Designing a minibinder against a Clostridium CpsD/CapB family tyrosine-protein kinase

The starting design, an 85-residue minibinder, lays its third strand alongside a strand of the target, a Clostridium CpsD/CapB family tyrosine-protein kinase. All structures and binding effects here are computed, and none is an experimental finding.

Target sequence: MLRSVSKIKNLKFKVVEQFRGLRTNIEFSSLGYEVKSIVVTSSKPFEGKSTIVSNLAVTMTSSGKRVVIVDCNFRRPTIHTMFSLSNSKGLTNILLQGRKIEDTVIKTCIPNLYVIPSGPLNPNSSELLGSIKMKEILNELTNDFDMVLIDAPSVLYISDAQILSALAQGTIIVTAYGKLDKNELLSSKEKIENVGGKILGVVINKIPNINNSNHGDCYKQKIEK

Starting design: MSEEERRKLEKKIKKELKKVLAKYKEYLSEIEVHIGKDGGILIILYVSDDSSLERFLEIIDEAEKVLKEVSGKPPDGFVLFIKLR

The predicted pose of the binder on its target:
């Protein structure tokens, strides 16, 4: 009992060292462009993209940046679970009901890290990703935060990530180590580039257990009981 | 792993990557290898924006082979970033 509580406290500010270098290369990778919004996607589901998003975000805040993660994976939202937050209000409420961004952004237990959860699923949510309202949301977020990280669904089977990549300033494709399919990566690249999306690179991830249950700071909610 | 041990392994991996990927030097301008205190490995390959997709995929394949050989098996806890320039 007491050992379990101590271990949880010791995990609250772990920054995975691999992501320090990745953060730096993404932040200073522009060839004359400042990149303040990045879509993170994958060719197919279950490639670990939310793991990359969450760890990159945490690492960026450790350099003093204010970071917001926007969960645009409406059908399988995971960001709120990773940070032990409610998904009762989120992006769908801003898009469909005119809720204010400032009333919807949630401060996480990690300093300088914020989340806009997906919100309740609505059949029309994907159509709104291409709307003027969505573009206005992204513009406001890039003015208010140093980095906007967008957790998008996979790109091969629905257009959401493709639409988002046209709005964001850069796109990263994530694939799990050992699951790389060359034709799927080519198709994903083509879909993104066909709409003018800018691919910053491809992340091949072999970090099996970095965040699946929680980040240390946000796990406390389950232990309090 | 000590800092000295990490720097030694970084140089070994980088040296082997340069050898194996030498045939792609027209499209591969820089290689970075970083090993953190936890032993995690990050490799960054800077690939030309105008490289063909086939060469990009070949570079990934060769880099994965090097990682397997240097570590004896695919190492746990690594990230490979193919950065497009």
């Amino acid at each position: 009992m007491l050992r379990s509580v101590s271990k949880i406290k010791n995990l609250k500010f772990k920054v995975v060292e691999q992501f320090r270098g990745l953060r730096t290369n993404i932040e200073f990778s522009s060839l004359g462009y400042e990149v303040k919004s990045i879509v993170v996607t994958s060719s197919k589901p279950f490639e670990g993209k939310s793991t990359i998003v969450s760890n990159l975000a945490v690492t960026m805040t450790s350099s003093g940046k204010r970071v917001v993660i926007v969960d645009c994976n409406f059908r399988r939202p995971t960001i709120h679970t990773m940070f032990s937050l409610s998904n009762s209000k989120g992006l769908t409420n801003i898009l469909l009901q005119g809720r204010k961004i400032e009333d919807t952004v949630i401060k996480t237990c990690i300093p300088n890290l914020y989340v806009i959860p997906s919100g309740p699923l609505n059949p029309n949510s994907s159509e709104l990703l291409g709307s003027i309202k969505m573009k206005e949301i992204l513009n406001e977020l890039t003015n208010d935060f140093d980095m906007v990280l967008i957790d998008a669904p996979s790109v091969l089977y629905i257009s959401d990530a493709q639409i988002l990549s046209a709005l964001a300033q850069g796109t990263i494709i994530v694939t799990a180590y050992g699951k790389l399919d060359k034709n799927e990566l080519l198709s994903s690249k083509e879909k993104i580039e066909n709409v003018g999306g800018k691919i910053l690179g491809v992340v091949i991830n072999k970090i099996p257990n970095i965040n699946n249950s929680n980040h240390g700071d946000c796990y406390k909610q389950k232990i309090e009981k | 792993m000590s800092e000295e041990e990490r720097r030694k392994l970084e140089k070994k991996i980088k040296k082997e990557l340069k050898k194996v990927l030498a045939k792609y030097k027209e499209y591969l301008s820089e290689i970075e290898v970083h090993i953190g205190k936890d032993g995690g490995i990050l490799i960054i390959l800077y690939v030309s924006d105008d490289s063909s997709l086939e060469r990009f995929l070949e570079i990934i394949d060769e880099a994965e082979k090097v990682l397997k050989e240097v570590s004896g098996k695919p190492p746990d806890g690594f990230v490979l970033f193919i950065k497009l320039r």

The binder's third strand forms backbone hydrogen bonds along target residues 200 to 206. Its second strand lies against the target helix bearing Gln18 and Asn25, while its second helix covers target Tyr177, Lys182 and Leu185. Each step makes replacements in the binder and is compared with the working design, the best so far.

Q: Step 1 puts asparagine in place of Lys37, leucine in place of Ile44, alanine in place of Leu57 and phenylalanine in place of Asp76. The originals respectively graze target Glu17, touch Asn25, cover Lys182 and Leu185, and form a salt bridge with Lys206. What happens?

A: The set is predicted to be harmful and is dropped. Asn37 hydrogen-bonds to target Glu17, but Ala57 no longer reaches Leu185, and the salt bridges to Lys206 and Lys182 vanish. Those losses probably outweigh the gain.

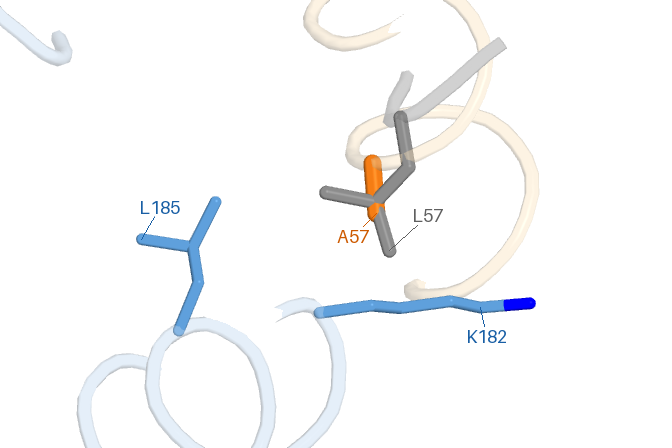
Alanine in place of Leu57 near target Lys182 and Leu185, with the old side chain gray, the new orange and the target blue. Each close-up shows one of several predicted models, with close polar atoms joined by dashes; the discussion ignores those that don't recur across predictions.

Q: Step 2 tries asparagine in place of Asp38, aspartate in place of Pro74 and tyrosine in place of Leu80, which touch target Glu17, Tyr177 and Ile204 respectively. How does it fare?

A: It scores below the working design, which stays. Asn38 hydrogen-bonds to the backbone of target Lys14, but Asp74 leaves Tyr177, and backbone bonds to Gln18 and Leu200 disappear. Looser strand pairing may contribute.

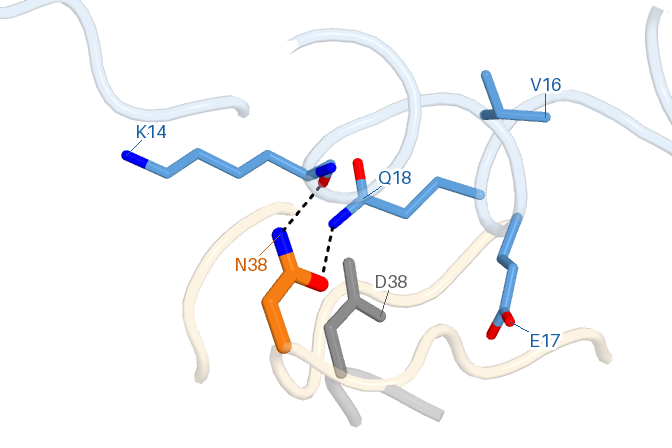
Asparagine in place of Asp38, near target Lys14 and Glu17.

Q: Step 3 brings serine in place of Gly36, leucine in place of Val79 and glutamine in place of Arg85. The glycine grazes target Glu17, the valine touches Ile207, and the arginine has no lasting partner. What is the effect?

A: The calculation favors the trio, which is carried forward. Leu79 reaches target Gln18, Phe19 and Asn205 as well as Ile207, and Ser36 settles against Glu17. The longer leucine plausibly fills spare room, though its share is not isolated.

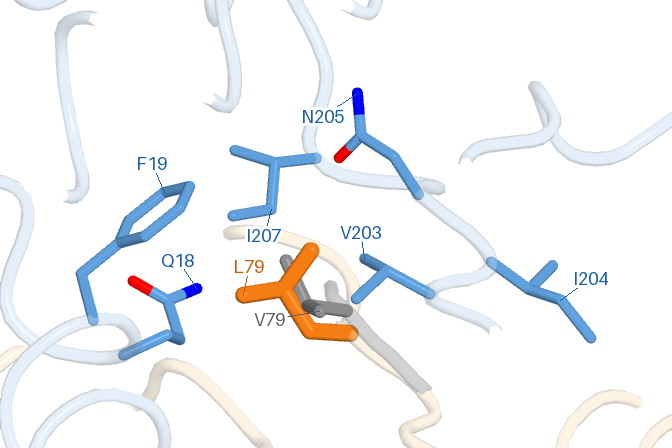
Leucine in place of Val79, among target Gln18, Phe19, Asn205 and Ile207.

Q: Step 4 has only valine in place of Glu64, a helix residue resting against target Tyr177. Does it matter?

A: The replacement is predicted to be harmless but no gain, so Glu64 stays. Valine also touches target Tyr177, suggesting that this contact needs no charge.

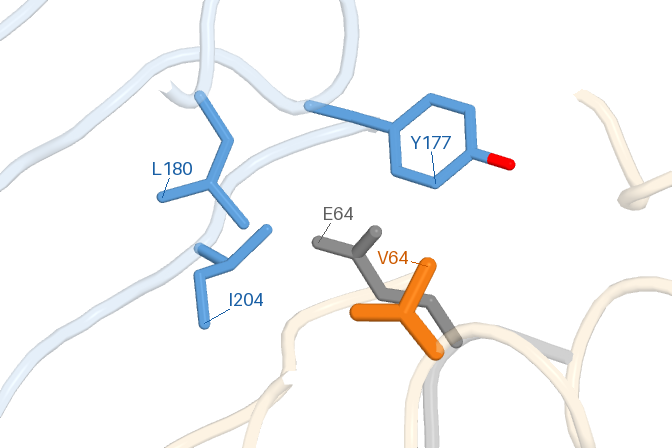
Valine in place of Glu64, beside target Tyr177.

Q: Step 5 puts serine in place of the same Glu64, next to target Tyr177. What follows?

A: Serine is predicted to diminish binding and is rejected. It still touches target Tyr177, so the contacts do not explain the decline.

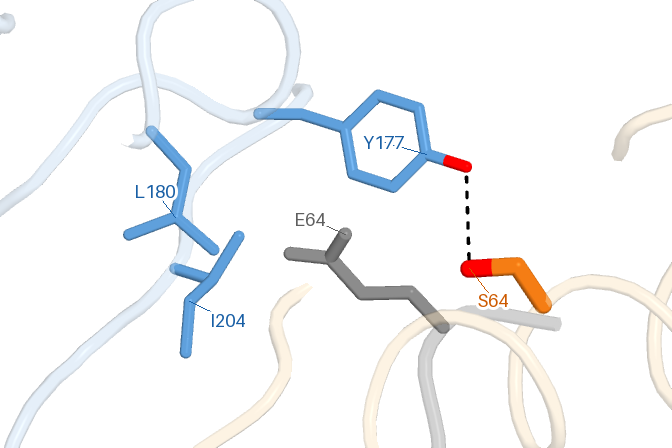
Serine in place of Glu64, beside target Tyr177.

Q: Step 6 tests serine in place of Gly77, which only skims target Gln18, Lys206 and Pro208. What is the result?

A: This single replacement is predicted to boost binding and is kept. Ser77 makes both backbone and side-chain hydrogen bonds to target Gln18, and binder Pro75 gains a backbone bond to Lys206. The small hydroxyl probably helps fasten this end of the strand.

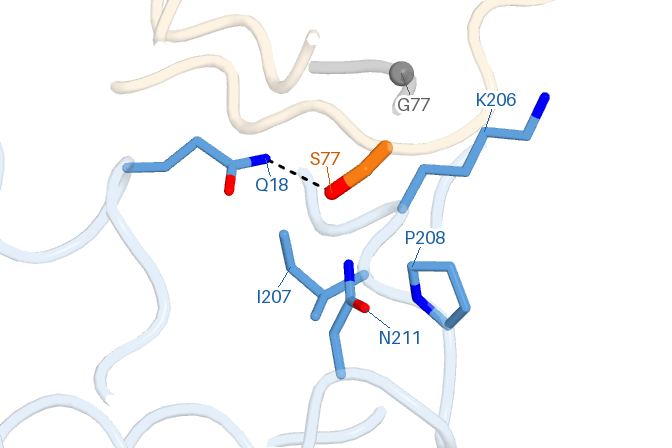
Serine in place of Gly77, near target Gln18, Lys206 and Pro208.

Q: Step 7 combines threonine in place of Glu64, phenylalanine in place of Leu67, leucine in place of Phe81 and valine in place of Ile82. Glu64 touches target Tyr177, Leu67 is free of the target, and Ile82 pairs with the Val202 backbone. Phe81 sits among target Leu22, Asn25, Ile26 and residues 201 to 203. How does this compare?

A: It scores far below the working design and is discarded. Leu81 retains only target Leu22 and Gly201, and Ser77 loses its side-chain bond to Gln18. An underfilled pocket is a likely contributor.

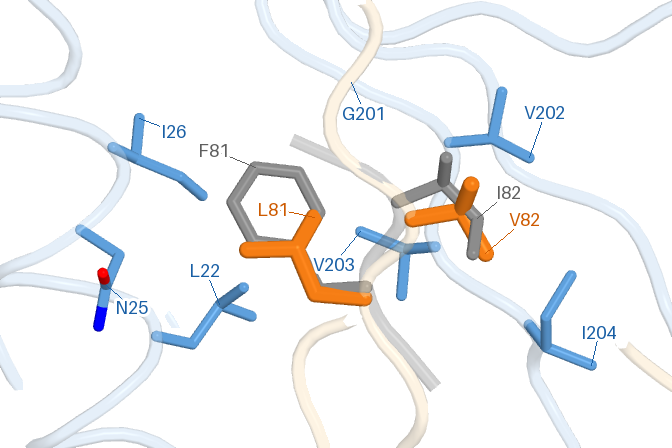
Leucine in place of Phe81 and valine in place of Ile82, near target Leu22, Ile26 and Val202.

Q: Step 8 uses tyrosine in place of His34, valine in place of Leu57 and tyrosine in place of Phe81. His34 has no steady partner, Leu57 touches target Lys182, and Phe81 occupies its pocket. What changes?

A: The calculation shows little difference, and nothing is kept. Tyr81 preserves the ring contacts and hydrogen-bonds to the backbone of target Leu200, while Val57 adds Leu186. The pocket appears to accept a hydroxyl, without net gain in this combination.

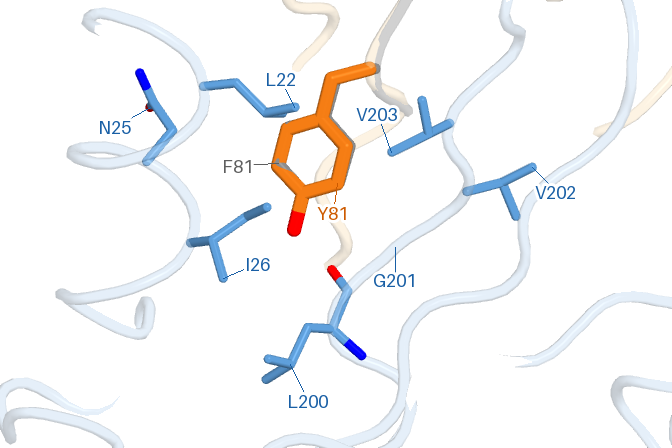
Tyrosine in place of Phe81, near target Leu22, Ile26 and Leu200.

Q: Step 9 introduces glutamine in place of Glu32, valine in place of Ile44, aspartate in place of Glu64 and leucine in place of Phe78. The first grazes target Asn25, the second rests on it, and the others touch Tyr177, with Phe78 also pairing with Lys206. What is predicted?

A: The set is predicted to be helpful and becomes the working design. Gln32 hydrogen-bonds to target Asn25 and Asp64 to Tyr177, while Val44 and Leu78 preserve their predecessors' contacts. Better-matched polar partners may explain the gain.

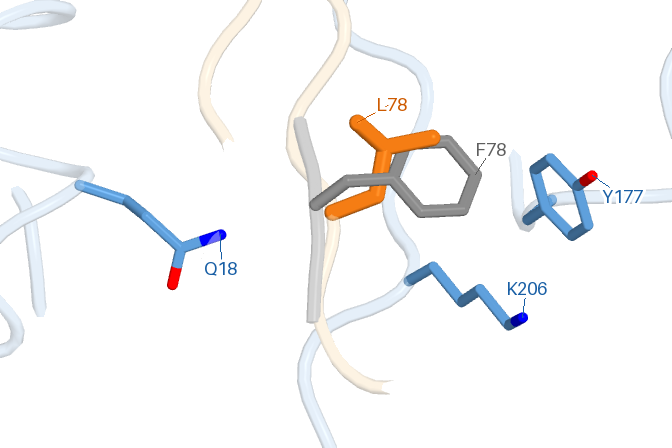
Leucine in place of Phe78, near target Tyr177 and Lys206.

Q: Step 10 puts threonine in place of Gln32, isoleucine in place of Leu57 and tryptophan in place of Phe81. The originals respectively bond to target Asn25, touch Leu180 and Lys182, and fill the pocket by Leu22. How does it go?

A: The calculation disfavors it, so the working design stands. Trp81 additionally reaches target Ile172 and Leu200, but Thr32 loses Asn25 and Ile57 loses Leu180. Either the larger ring fits less comfortably or it cannot offset those losses.

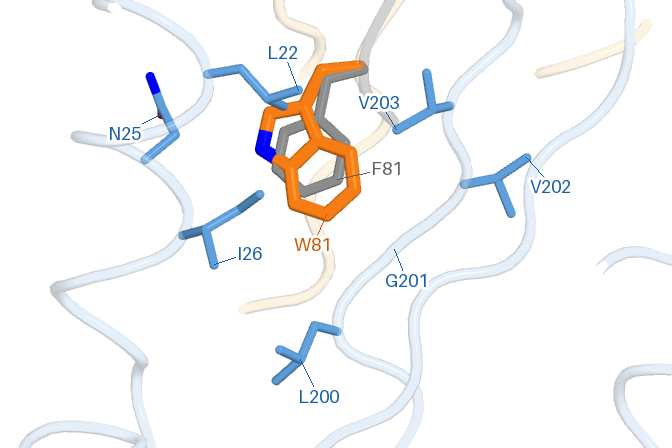
Tryptophan in place of Phe81, near target Leu22, Ile26 and Leu200.

Q: Step 11 tries arginine in place of Lys37, phenylalanine in place of both Ile60 and Ser77, and leucine in place of Phe81. Lys37 has no steady partner, Ile60 touches target Ile204, Ser77 bonds to Gln18, and Phe81 fills the pocket. What results?

A: Binding is predicted to diminish sharply, and the set is dropped. Arg37 and Phe60 gain contacts, but Phe77 makes no hydrogen bond to target Gln18, and Leu81 merely brushes Asn25 and Val202. Two anchors seem to fail together.

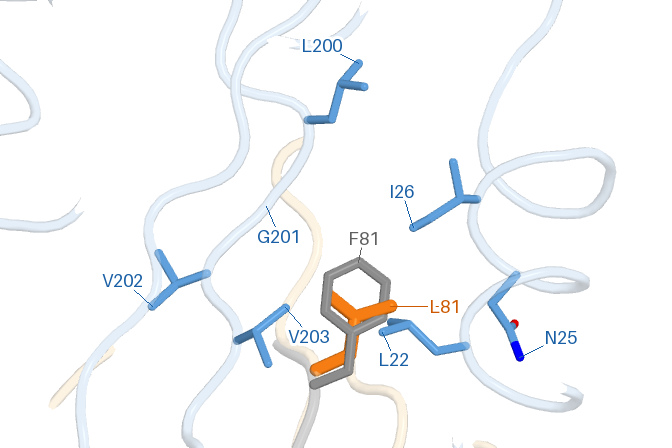
Leucine in place of Phe81, near target Asn25 and Val202.

Q: Step 12 has asparagine in place of Gln32, threonine in place of Ile41, tyrosine in place of Phe81 and phenylalanine in place of Leu84. The originals respectively bond to target Asn25, bond by backbone to Gln18, fill the pocket, and pair with Leu200. Where does it land?

A: It scores about level with the working design, which is retained. Tyr81 again bonds to target Leu200 and Phe84 reaches Ser30 and Lys189, but the shorter Asn32 misses Asn25. Gains and losses may cancel.

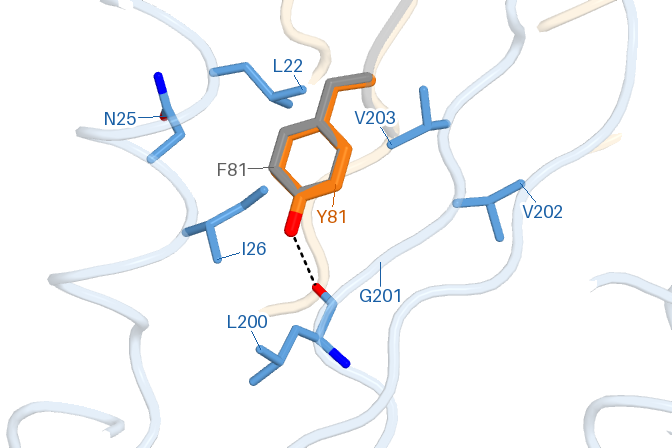
Tyrosine in place of Phe81, near target Asn25 and Leu200.

Q: Step 13 brings histidine in place of Gln32, arginine in place of Ser36 and isoleucine in place of Gln85. These positions respectively bond to target Asn25, touch Glu17 and graze Ser30. What is the verdict?

A: The set is strongly disfavored by the calculation and is rejected. Arg36 bonds to the backbone of target Glu17 and presses on Gln18, while His32 loses Asn25 and Ser77 loses its backbone bond to Gln18. The long arginine may crowd that area.

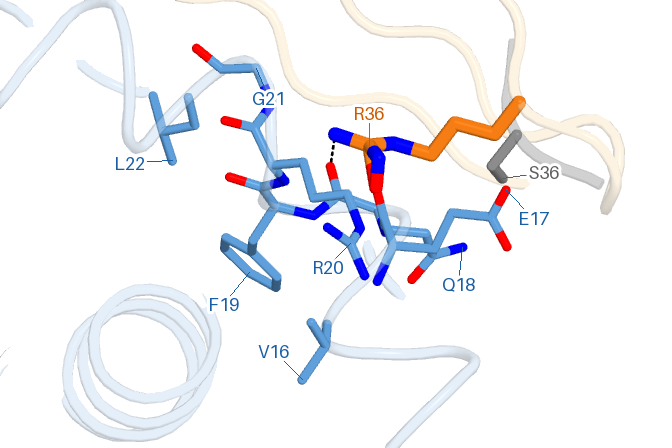
Arginine in place of Ser36, near target Glu17 and Gln18.

Q: Step 14 tests isoleucine in place of Gly40, tyrosine in place of Leu42 and valine in place of Ile60. Gly40 skims target Gln18, Leu42 meets Gln18 and Gly21, and Ile60 touches Ile204. What happens?

A: The combination is predicted to be very harmful and is abandoned. Ile40 reaches target Ile207 and Tyr42 hydrogen-bonds to the target helix, yet Gln32 loses its bond to Asn25, and Ile41 and Ser77 their backbone bonds to Gln18. Added bulk probably displaces these partners.

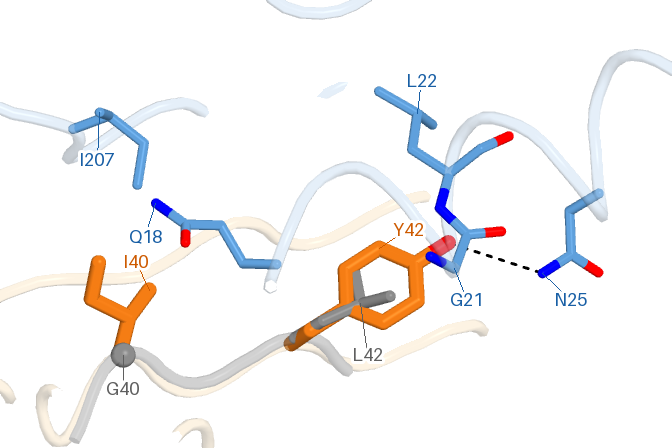
Tyrosine in place of Leu42 and isoleucine in place of Gly40, near target Gln18, Gly21 and Asn25.

Q: Step 15 puts phenylalanine in place of Glu54, threonine in place of Ile82, and tyrosine in place of both Leu80 and Leu84. Glu54 grazes target Lys182, while residues 80, 82 and 84 pair with Ile204, Val202 and Leu200. How does it fare?

A: It scores far below the working design and is not kept. The pairing at these positions survives and Phe54 reaches target Leu186, though Pro75 loses its bond to Lys206. The contacts do not explain so large a fall.

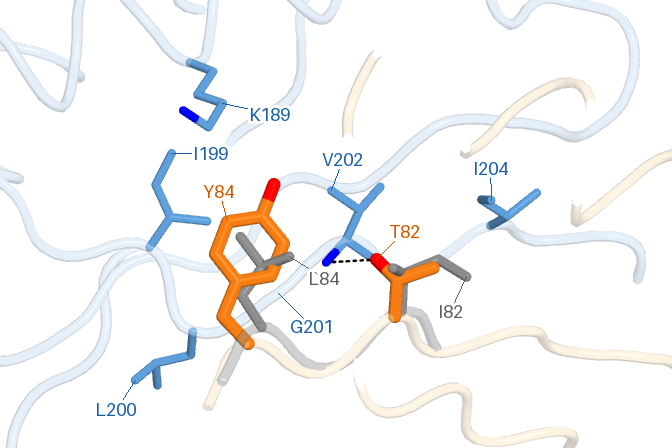
Tyrosine in place of Leu84 and threonine in place of Ile82, near target Lys189, Leu200 and Val202.

Q: Step 16 combines glutamate in place of Asp38, tyrosine in place of Phe81 and phenylalanine in place of Ile82. Asp38 has no steady partner, Phe81 fills the pocket, and Ile82 pairs with target Val202. What is the outcome?

A: It scores above the working design and takes over, although Glu38 lies near the like-charged target Glu17. Tyr81 bonds to the Leu200 backbone, and Phe82 adds nonpolar contact with Ile204. Since earlier sets containing Tyr81 were neutral, Phe82 may matter, but it is not tested alone.

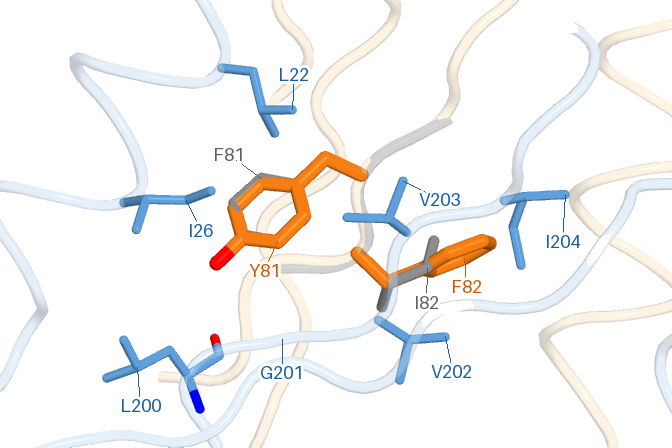
Tyrosine in place of Phe81 and phenylalanine in place of Ile82, near target Leu200, Val202 and Ile204.

Q: Step 17 tries glutamine in place of Asp49, alanine in place of both Leu57 and Asp64, and leucine in place of Phe82. The originals respectively sit near the like-charged target Glu193, touch Leu180, bond to Tyr177 and touch Ile204. What follows?

A: Predicted binding diminishes greatly, and the set is dropped. Gln49 removes a charge repulsion, but the smaller side chains give up the other three interactions, which probably costs more.

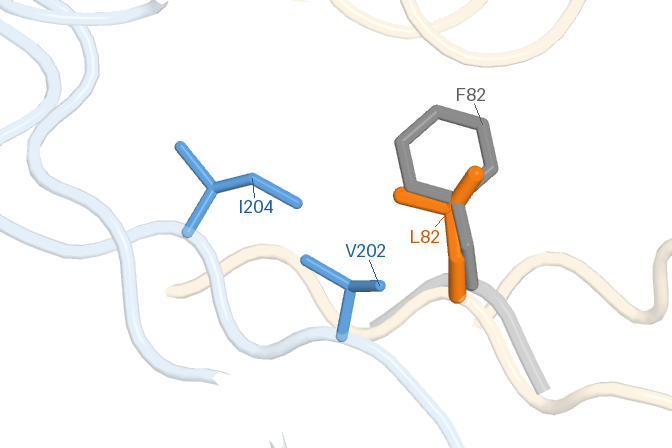
Leucine in place of Phe82, near target Val202 and Ile204.

The best design overall carries the replacements from steps 3, 6, 9 and 16. It scores far above the start, and its interface is predicted with confidence.

Final design: MSEEERRKLEKKIKKELKKVLAKYKEYLSEIQVHISKEGGILIVLYVSDDSSLERFLEIIDEADKVLKEVSGKPPDSLLLYFKLQ

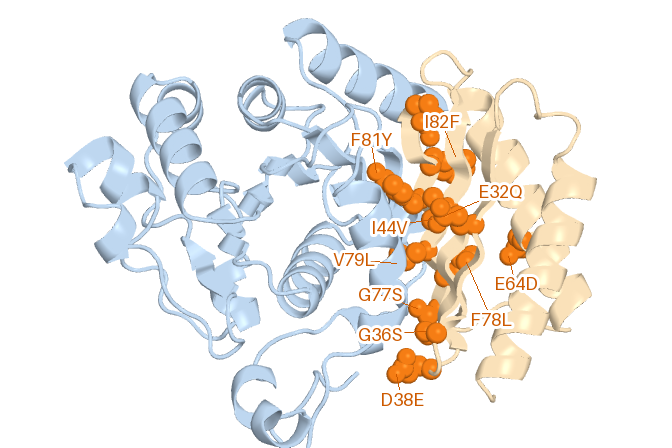
The final complex, with the target pale blue, the binder pale orange and side chains that differ from the start as orange spheres.

For this target, the predictions favor a binder strand paired along target residues 200 to 206. They favor phenylalanine or tyrosine at binder position 81, in the pocket by target Leu22 and Ile26, with leucine at 79 and phenylalanine at 82 extending the nonpolar contact. Serine at 77, bonded to target Gln18, is the one gain shown in isolation. Glutamine at 32 and aspartate at 64, both from a favored set, supply hydrogen bonds to target Asn25 and Tyr177.

The calculation disfavors serine at 64, and sets containing leucine or tryptophan at 81, alanine at 57, tyrosine at 80, or added bulk at 36, 40, 42 or 77, though blame within each set is uncertain. Across these steps, new contacts rarely pay in the predictions when they cost existing backbone hydrogen bonds to target Gln18.